User: The target is a helix-turn-helix transcriptional regulator from Coprobacillaceae, possibly just one domain of it, and the binder is an antibody Fv.

Target sequence: MSSKKLPLITLRKTRLKNNLRQKDIAYVLGCTTQYYSQLERGINVLSYDYATRLALMFNTTPDELFFEEYKKVYIKM

Starting binder: VH: QVQLQESGPGLVKPSQTLSLTCTVSGYSISGGYYWNWIRQHPGKGLEWIGYIFFLVLIKYNPSLKSRVTISRDTSKNQFSLKLSSVTAADTAVYYCARSSSNSAYWGQGTLVTVSS VL: DVVMTQSPLSLPVTLGQPASISCRSSQSMVNEYGQSFIEWFQQRPGQSPRLLIYGVSNRFSGVPDRFSGSGSGTDFTLKISRVEAEDVGVYYCYQKGYDYYTFGQGTKLEIK

Computed backbone of the complex, before any changes:
């Protein structure tokens, strides 16, 4: 659906700060490592379900974890 | 503030299963923290046993993983340790702890003695 | 297996003087993004361990600024700029950079 990549930089930094591999996150979410990698790289669309579960996993909110990246796409356009 | 308290038998016979429970108050164990078990042998240092993360991801110390099981009960806000086939070498103070990339909070510890 | 080796194992210090504890890992602690997952804990006599330093050099909440951490690669150091009586205890380094976590042997700090 999205024609442009939007790498989820804050998510990646948060995962790395917690010393978690992409396969660890994928295991917790119940998806493939490839699918999670594509979420992080902005290839797959981030659903609200996954946004919420990832935010809970890292003790934060979807706004703190994702909103700044998405805001950049919409405001710059 | 989060508080953690270990409970379980203080004496276990060799070859039996050591079983401990950590009761957590002030925070839900369903939160995105690492829920750890660590032990300290008498007069010696600390040894990490394993953790459960976000109710699902479990990691064990390779030296113990054939004998260890970590589990949780969200309805009681508890997580537990089972260590099978114990010997005198498993005598230690056992701690539970909540940790993250930038925090750690430990229980008071409970001594478990393995003796005939 | 990642082994964390502390030096010294026993550290007598005069009150008000600096103290330094070394921790060496058997393998690199630096990931592909330049991060190291090294922590330092203090265990006072009769108490549970308490986090002092996380991420090599960051003080945990409530830890006095006389404690500092540094290092990179395989060599890490905890420093106490001016030792106080309440600092007596055992200090552990701790690695969280692999699928399993390892403590150093501990360094017992005593006032001489």
């Amino acid at each position: 659906m999205s024609s442009k990549k939007l790498p989820l930089i804050t998510l990646r930094k948060t995962r790395l700060k917690n010393n978690l591999r992409q396969k660890d996150i994928a295991y917790v979410l119940g998806c493939t490592t490839q699918y999670y990698s594509q979420l992080e790289r902005g290839i797959n669309v981030l659903s609200y379900d996954y946004a919420t579960r990832l935010a809970l996993m890292f003790n934060t909110t979807p706004d703190e974890l994702f909103f700044e990246e998405y805001k950049k796409v919409y405001i710059k356009m | 503030q989060v508080q953690l308290q270990e409970s379980g038998p203080g004496l276990v016979k060799p070859s039996q299963t050591l079983s401990l429970t950590c009761t957590v108050s002030g925070y839900s164990i369903s939160g995105g923290y690492y829920w750890n078990w660590i032990r300290q042998h008498p007069g010696k240092g600390l040894e990490w046993i394993g953790y459960i993360f976000f109710l699902v991801l479990i990691k064990y110390n390779p030296s113990l993983k054939s004998r260890v099981t970590i589990s949780r009960d969200t309805s009681k806000n508890q997580f537990s340790l089972k260590l099978s086939s114990v010997t005198a070498a498993d005598t230690a103070v056992y701690y539970c702890a909540r940790s993250s990339s930038n925090s750690a909070y430990w229980g008071q510890g409970t001594l478990v003695t393995v003796s005939s | 297996d990642v082994v964390m080796t502390q030096s010294p194992l026993s550290l007598p210090v005069t009150l008000g003087q600096p103290a330094s504890i070394s921790c060496r890992s058997s393998q690199s602690m630096v990931n592909e993004y330049g991060q190291s997952f090294i922590e330092w804990f203090q265990q006072r006599p009769g108490q549970s361990p308490r986090l002092l330093i996380y991420g090599v050099s960051n003080r945990f909440s409530g830890v006095p600024d006389r404690f500092s951490g540094s290092g990179s690669g395989t060599d890490f150091t905890l420093k106490i700029s001016r030792v106080e009586a309440e600092d007596v205890g055992v200090y552990y380094c701790y690695q969280k950079g692999y699928d399993y976590y390892t403590f150093g042997q501990g360094t017992k700090l005593e006032i001489k």

Where does the binder sit?

Expert: The site spans the target's helical residues Arg12, Lys13, Leu16 to Asn18, Asp24, Tyr27, Val28, Arg53 and Leu56 to Phe58, plus loop residues Asn19 to Arg21 and Asn59. Numbering is sequential along each chain, with no antibody scheme. All structures and binding effects here are computed estimates, not measurements.

User: Does VH L57F improve the predicted affinity?

Expert: No, predicted affinity drops sharply. Leu57, in CDR-H2, lies against the target's Asp24 and Tyr27. With phenylalanine, the binder has no reliable placement, perhaps because the ring fits that space poorly. The starting design remains the reference, our best so far.

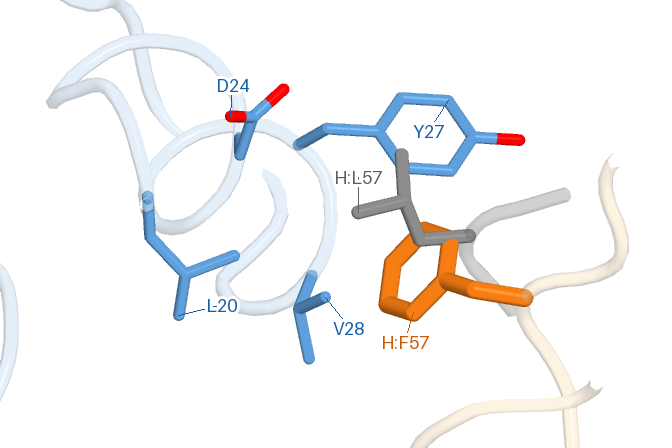
VH L57F near target Leu20, Asp24, Tyr27 and Val28, with the old side chain gray, the new one orange and target residues blue. Dashes in these pictures mark polar contacts in a single prediction; the text counts only contacts that most of the models share.

User: Does the VL Y33D variant hold on more tightly in the model?

Expert: Seemingly yes, and it becomes the reference. In CDR-L1, Tyr33 rests against the target's Arg12 and Leu16. Aspartate keeps the Leu16 contact and forms a salt bridge with Arg12, while neighbouring VL Glu32 also engages both. Negative charge probably suits this basic stretch of helix.

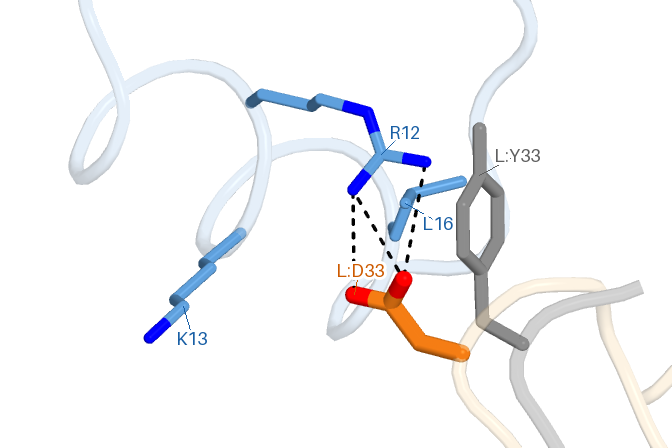
VL Y33D with target Arg12, Lys13 and Leu16.

User: Characterise the effect of VL N31K+D99Y.

Expert: Unfavourable: predicted binding suffers, so the pair is dropped. Asn31 grazes the target's Leu16, and lysine finds no lasting partner. In CDR-L3, Tyr99 hydrogen-bonds to and leans on target Arg21, replacing Asp99's salt bridge. Losing that charge pair may matter, though the mutations aren't separated.

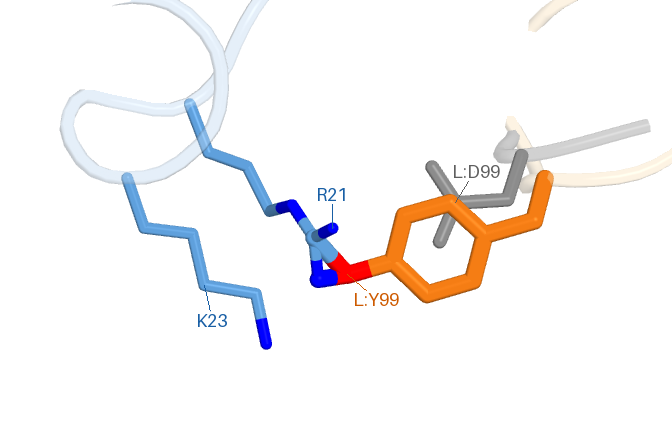
VL D99Y with target Arg21 and Lys23.

User: Can you tell me whether VH S101Q+VL Q35W improves affinity?

Expert: No, predicted affinity is about steady. At position 101 in CDR-H3, contact shifts from the target's Lys17 to Asn18. Trp35 settles against Lys17, which Gln35 only brushes, and VL Asn31 gains a hydrogen bond to the target's Leu16 backbone. These bring no net benefit, and the reference stands.

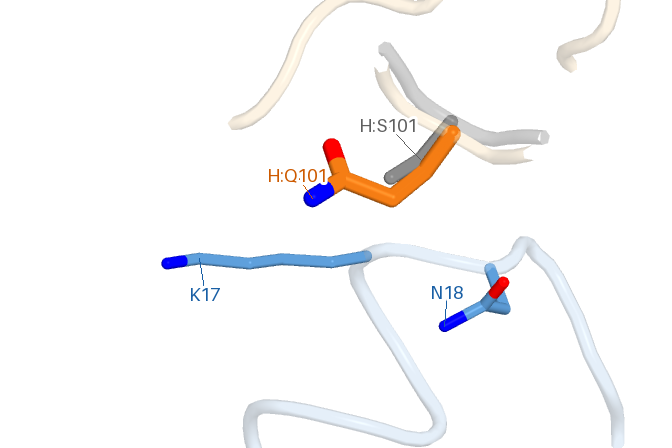
VH S101Q with target Lys17 and Asn18.

User: Does the VH Y27K+G31A variant grip more tightly?

Expert: Seemingly not; its modelled grip stays similar, and neither mutation is kept. In CDR-H1, lysine gives up Tyr27's hydrogen bond to target Asn59, while alanine skims Asn59 just as glycine does. That hydrogen bond looks dispensable here.

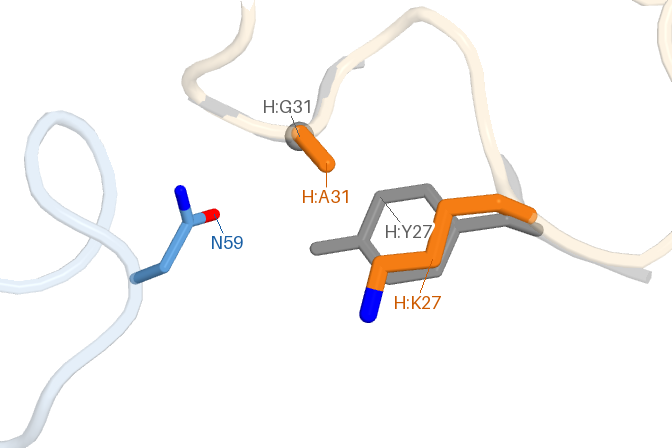
VH Y27K+G31A with target Asn59.

User: Characterise the effect of VH L57Q.

Expert: Strongly unfavourable: predicted binding suffers badly, and the reference stays. Leu57 sits against target Asp24. Glutamine could in principle hydrogen-bond there, yet no dependable complex emerges. Since it is near leucine in size, bulk alone seems not to explain this position's sensitivity.

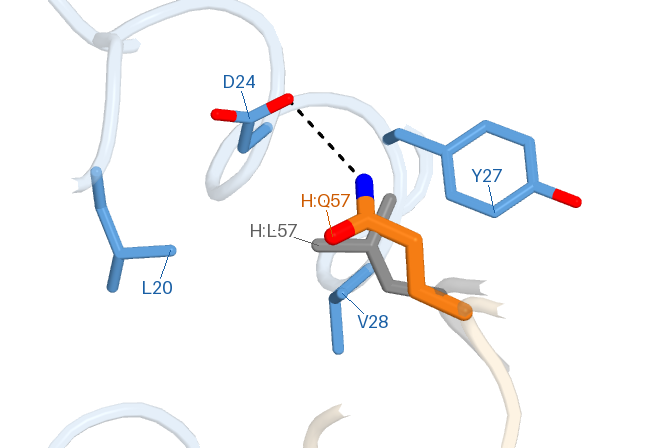
VH L57Q near target Leu20, Asp24, Tyr27 and Val28.

User: Does VH L57F improve affinity now that the reference carries VL Asp33?

Expert: No, predicted affinity again falls steeply, and leucine stays. Swapping its contact with target Asp24 for an aromatic ring leaves the binding geometry uncertain. Leucine's branched, nonpolar shape may be what fits.

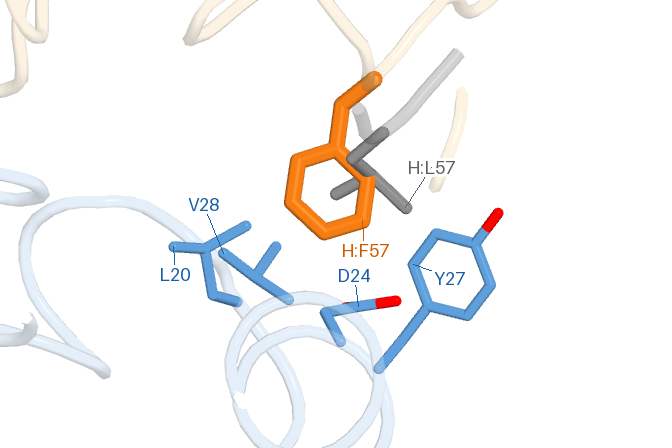
VH L57F beside target Leu20, Asp24, Tyr27 and Val28.

User: Does the VL D33Q+F37E variant hold on more tightly?

Expert: Seemingly not; its predicted grip loosens greatly, so it is discarded. Gln33 touches the target's Lys13 and Leu16 but loses the Arg12 salt bridge. Phe37 covers target Lys17 and Asn19, whereas glutamate hardly reaches Lys17 despite its opposite charge. VH contacts around target Asn59 also rearrange. Either mutation could be responsible.

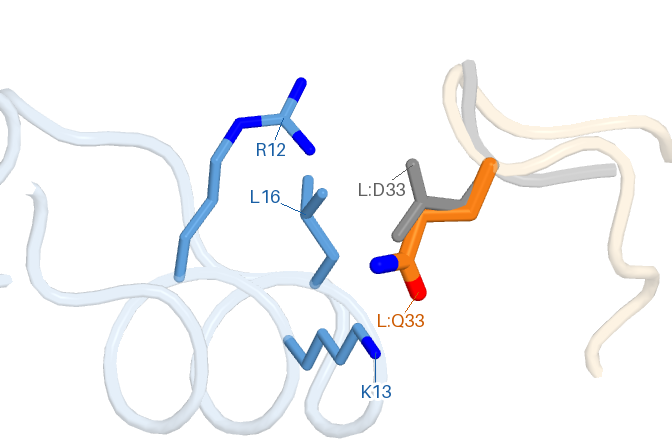
VL D33Q with target Arg12, Lys13 and Leu16.

User: Characterise the effect of VH Y34F+VL Q35R.

Expert: Favourable: predicted binding improves, making this the reference. Without its hydroxyl, the VH ring trades a hydrogen bond to the target's Asn18 backbone for packing against Asn18 and Leu20. Arg35 lies along target Lys17, and VH Val56 gains target Val28, although VL Asp33 loses its Arg12 salt bridge. Added nonpolar contact may explain the gain, but neither mutation can be credited alone.

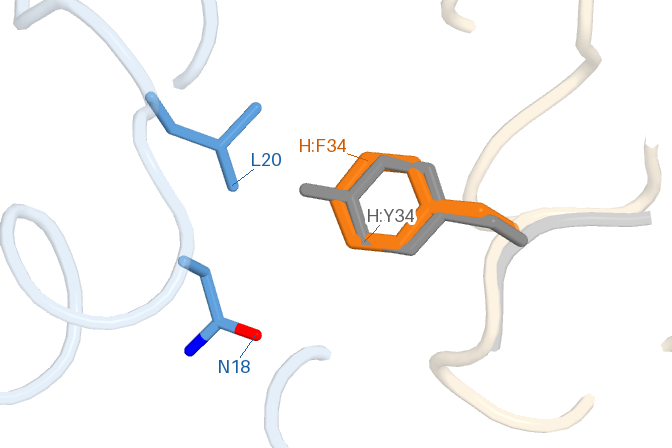
VH Y34F with target Asn18 and Leu20.

User: Can you tell me whether VL R35D+Y98R improves affinity?

Expert: Yes, predicted affinity improves, and both enter the reference. Asp35 leaves target Lys17 and has no regular partner. Tyr98 hydrogen-bonds to target Asn19 through its own backbone; Arg98 also bonds to Asn19 and packs against it and Arg21, despite the like charge. VL Asp33 regains target Arg12 as Glu32 lets go, and VL Asn31 bonds to the Leu16 backbone. The broader contact at 98 may help, as may removing a positive charge beside Lys17.

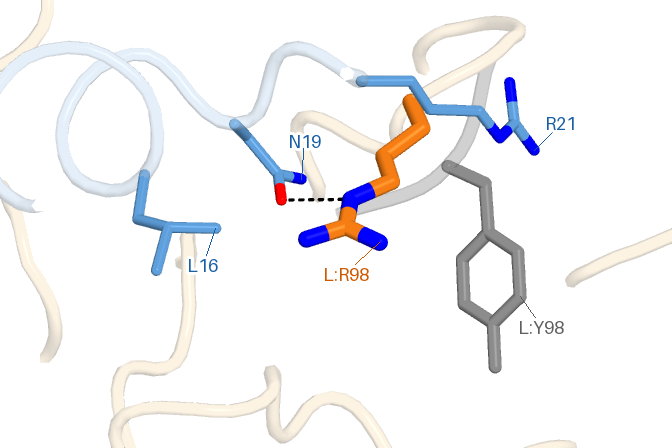
VL Y98R with target Leu16, Asn19 and Arg21.

User: Does the VH L57R+VL F37V variant bind more tightly?

Expert: Seemingly not; its predicted grip is far looser, and it is rejected. Leu57 contacts target Asp24, and Phe37 contacts Lys17 and Asn19. Arginine might be expected to pair with Asp24, but the variant has no trustworthy docked arrangement. That fits the other Leu57 replacements, though shrinking Phe37 could contribute.

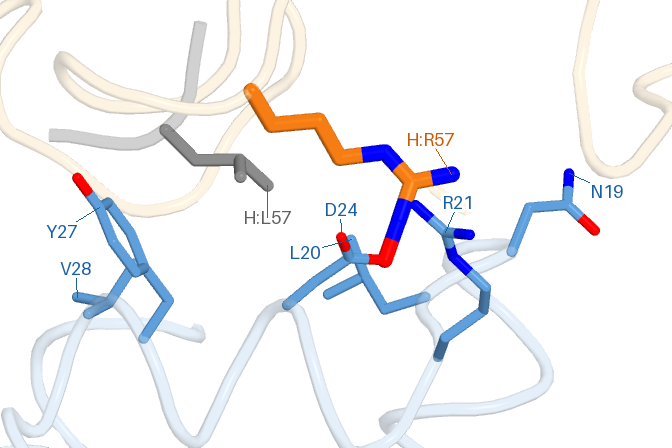
VH L57R near target Leu20, Arg21, Asp24, Tyr27 and Val28.

User: Characterise the effect of VH Y33D+S101G.

Expert: Very unfavourable: modelled binding suffers heavily, so the reference holds. Aspartate replaces Tyr33's packing against target Asn59 with a hydrogen bond. Glycine only grazes Lys17 and Asn18, where serine rests on Lys17. VL Asn31 and Arg98 also lose their hold on target Leu16 and Asn19, suggesting a disturbance across the interface.

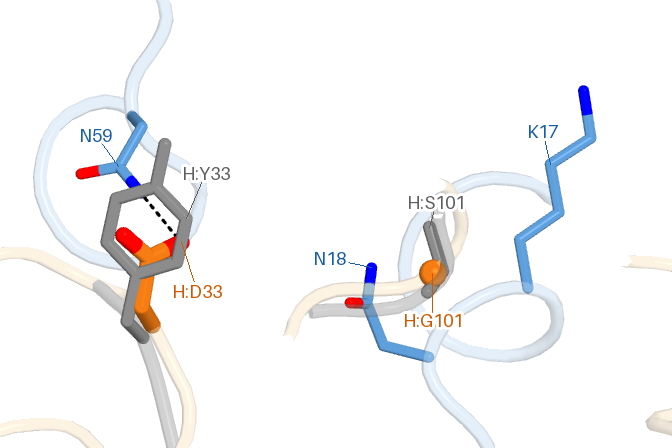
VH Y33D+S101G with target Lys17, Asn18 and Asn59.

User: Does VH G32V improve affinity?

Expert: No, predicted affinity drops a long way, and glycine stays. Gly32's backbone hydrogen-bonds to target Asn59. Valine instead presses against Met57 and Asn59, while VH Tyr27 and Tyr33 both lose Asn59. A side chain here probably crowds the loop or changes its shape.

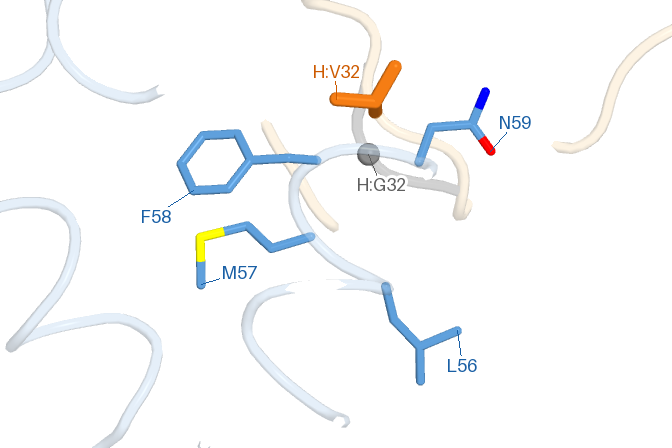
VH G32V with target Leu56, Met57, Phe58 and Asn59.

User: Does the VH G32N+F34K variant hold on more tightly?

Expert: Seemingly not; its computed grip is much weaker, and it is set aside. Asn32 moves to target Phe58, touching it and bonding to its backbone, and VH Tyr27 and Tyr33 again lose Asn59. Lys34 bonds to the target's Asn18 backbone but gives up the ring's packing on Asn18 and Leu20. Both changes plausibly cost something.

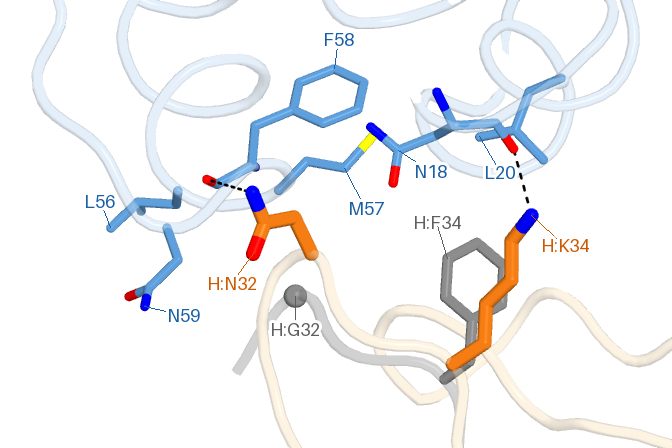
VH G32N+F34K with target Asn18, Leu20, Phe58 and Asn59.

User: Characterise the effect of VH Y33R.

Expert: Neutral: predicted binding is essentially unaltered, and tyrosine is retained. Arginine lies against target Asn59 as tyrosine does, and VL Glu32 regains target Leu16. VH Gly32's backbone hydrogen bond disappears without a net penalty, so glycine's value may lie more in its size or flexibility.

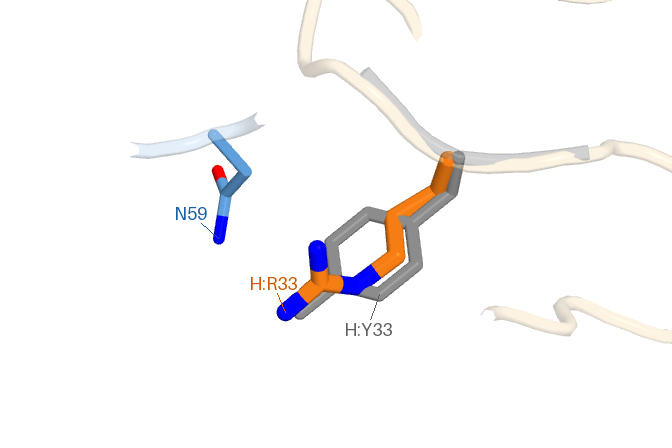
VH Y33R with target Asn59.

User: Can you tell me whether VH F34Y+VL G97E improves affinity?

Expert: No, predicted affinity drops markedly, leaving the reference unchanged. Tyr34 again bonds to the target's Asn18 backbone in place of packing on Asn18 and Leu20. Glu97 makes a backbone hydrogen bond to Asn19, which glycine merely brushes, but VL Arg98 loses Asn19. Either loss might outweigh the new bonds and VL Glu32's restored salt bridge to target Arg12.

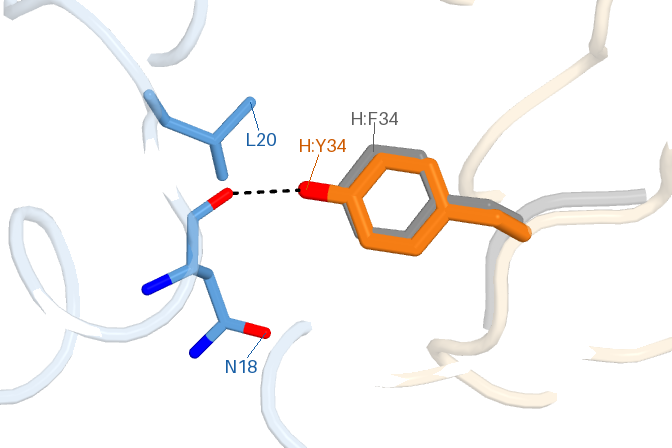
VH F34Y with target Asn18 and Leu20.

User: Does the VH F34W variant grip more tightly?

Expert: Seemingly not; its predicted grip stays similar, so phenylalanine remains. Tryptophan covers the same target residues, Asn18 and Leu20, while VH Leu57 picks up target Tyr27 and VL Glu32 picks up Leu16. There appears to be room for a larger ring, but no reward.

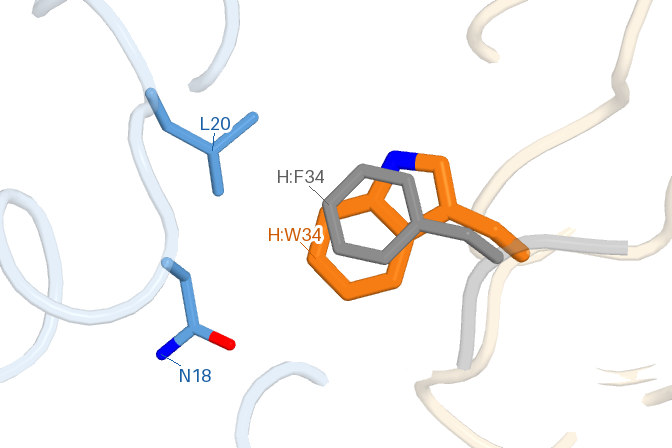
VH F34W with target Asn18 and Leu20.

User: Which design is best overall?

Expert: The one carrying VH Y34F and VL Y33D+Q35D+Y98R. It is predicted to bind far better than the start, with a confidently modelled interface.

Final binder: VH: QVQLQESGPGLVKPSQTLSLTCTVSGYSISGGYFWNWIRQHPGKGLEWIGYIFFLVLIKYNPSLKSRVTISRDTSKNQFSLKLSSVTAADTAVYYCARSSSNSAYWGQGTLVTVSS VL: DVVMTQSPLSLPVTLGQPASISCRSSQSMVNEDGDSFIEWFQQRPGQSPRLLIYGVSNRFSGVPDRFSGSGSGTDFTLKISRVEAEDVGVYYCYQKGRDYYTFGQGTKLEIK

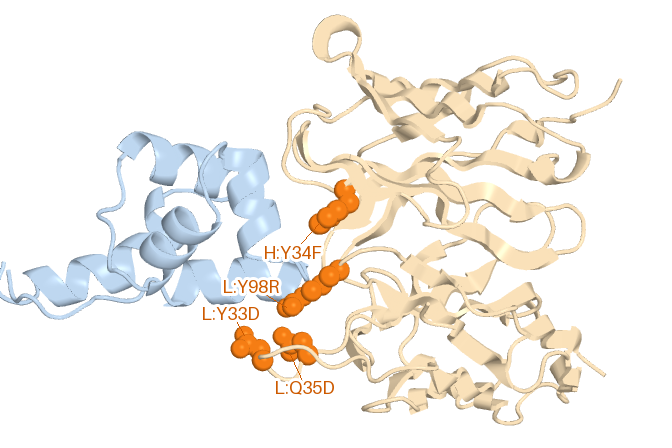
The whole final complex, with the target pale blue, the binder pale orange and side chains that differ from the start as orange spheres.

User: What does this target want from a binder?

Expert: The predictions favor a nonpolar VH patch with charged and polar partners around it. In VH, they favor leucine at 57 beside target Asp24, glycine at 32 beside Asn59, and phenylalanine or tryptophan at 34 over Asn18 and Leu20. VH Phe53, Phe54 and Val56 cover the target's Leu20, Tyr27, Val28, Leu56 and Met57, and VH Lys59 pairs with Asp24, though none is tested by mutation.

In VL, they favor aspartate at 33 facing target Arg12. With less certainty, since the evidence comes from paired mutations, they favor Phe37 against Lys17 and Asn19, Asp99 opposite Arg21, and Arg98 on Asn19 together with Asp35.

VH 27, 31 and 33 tolerate some change. The predictions argue against replacing VH Leu57, adding a side chain at VH 32, or trading close packing for a hydrogen bond on the assumption that it must help.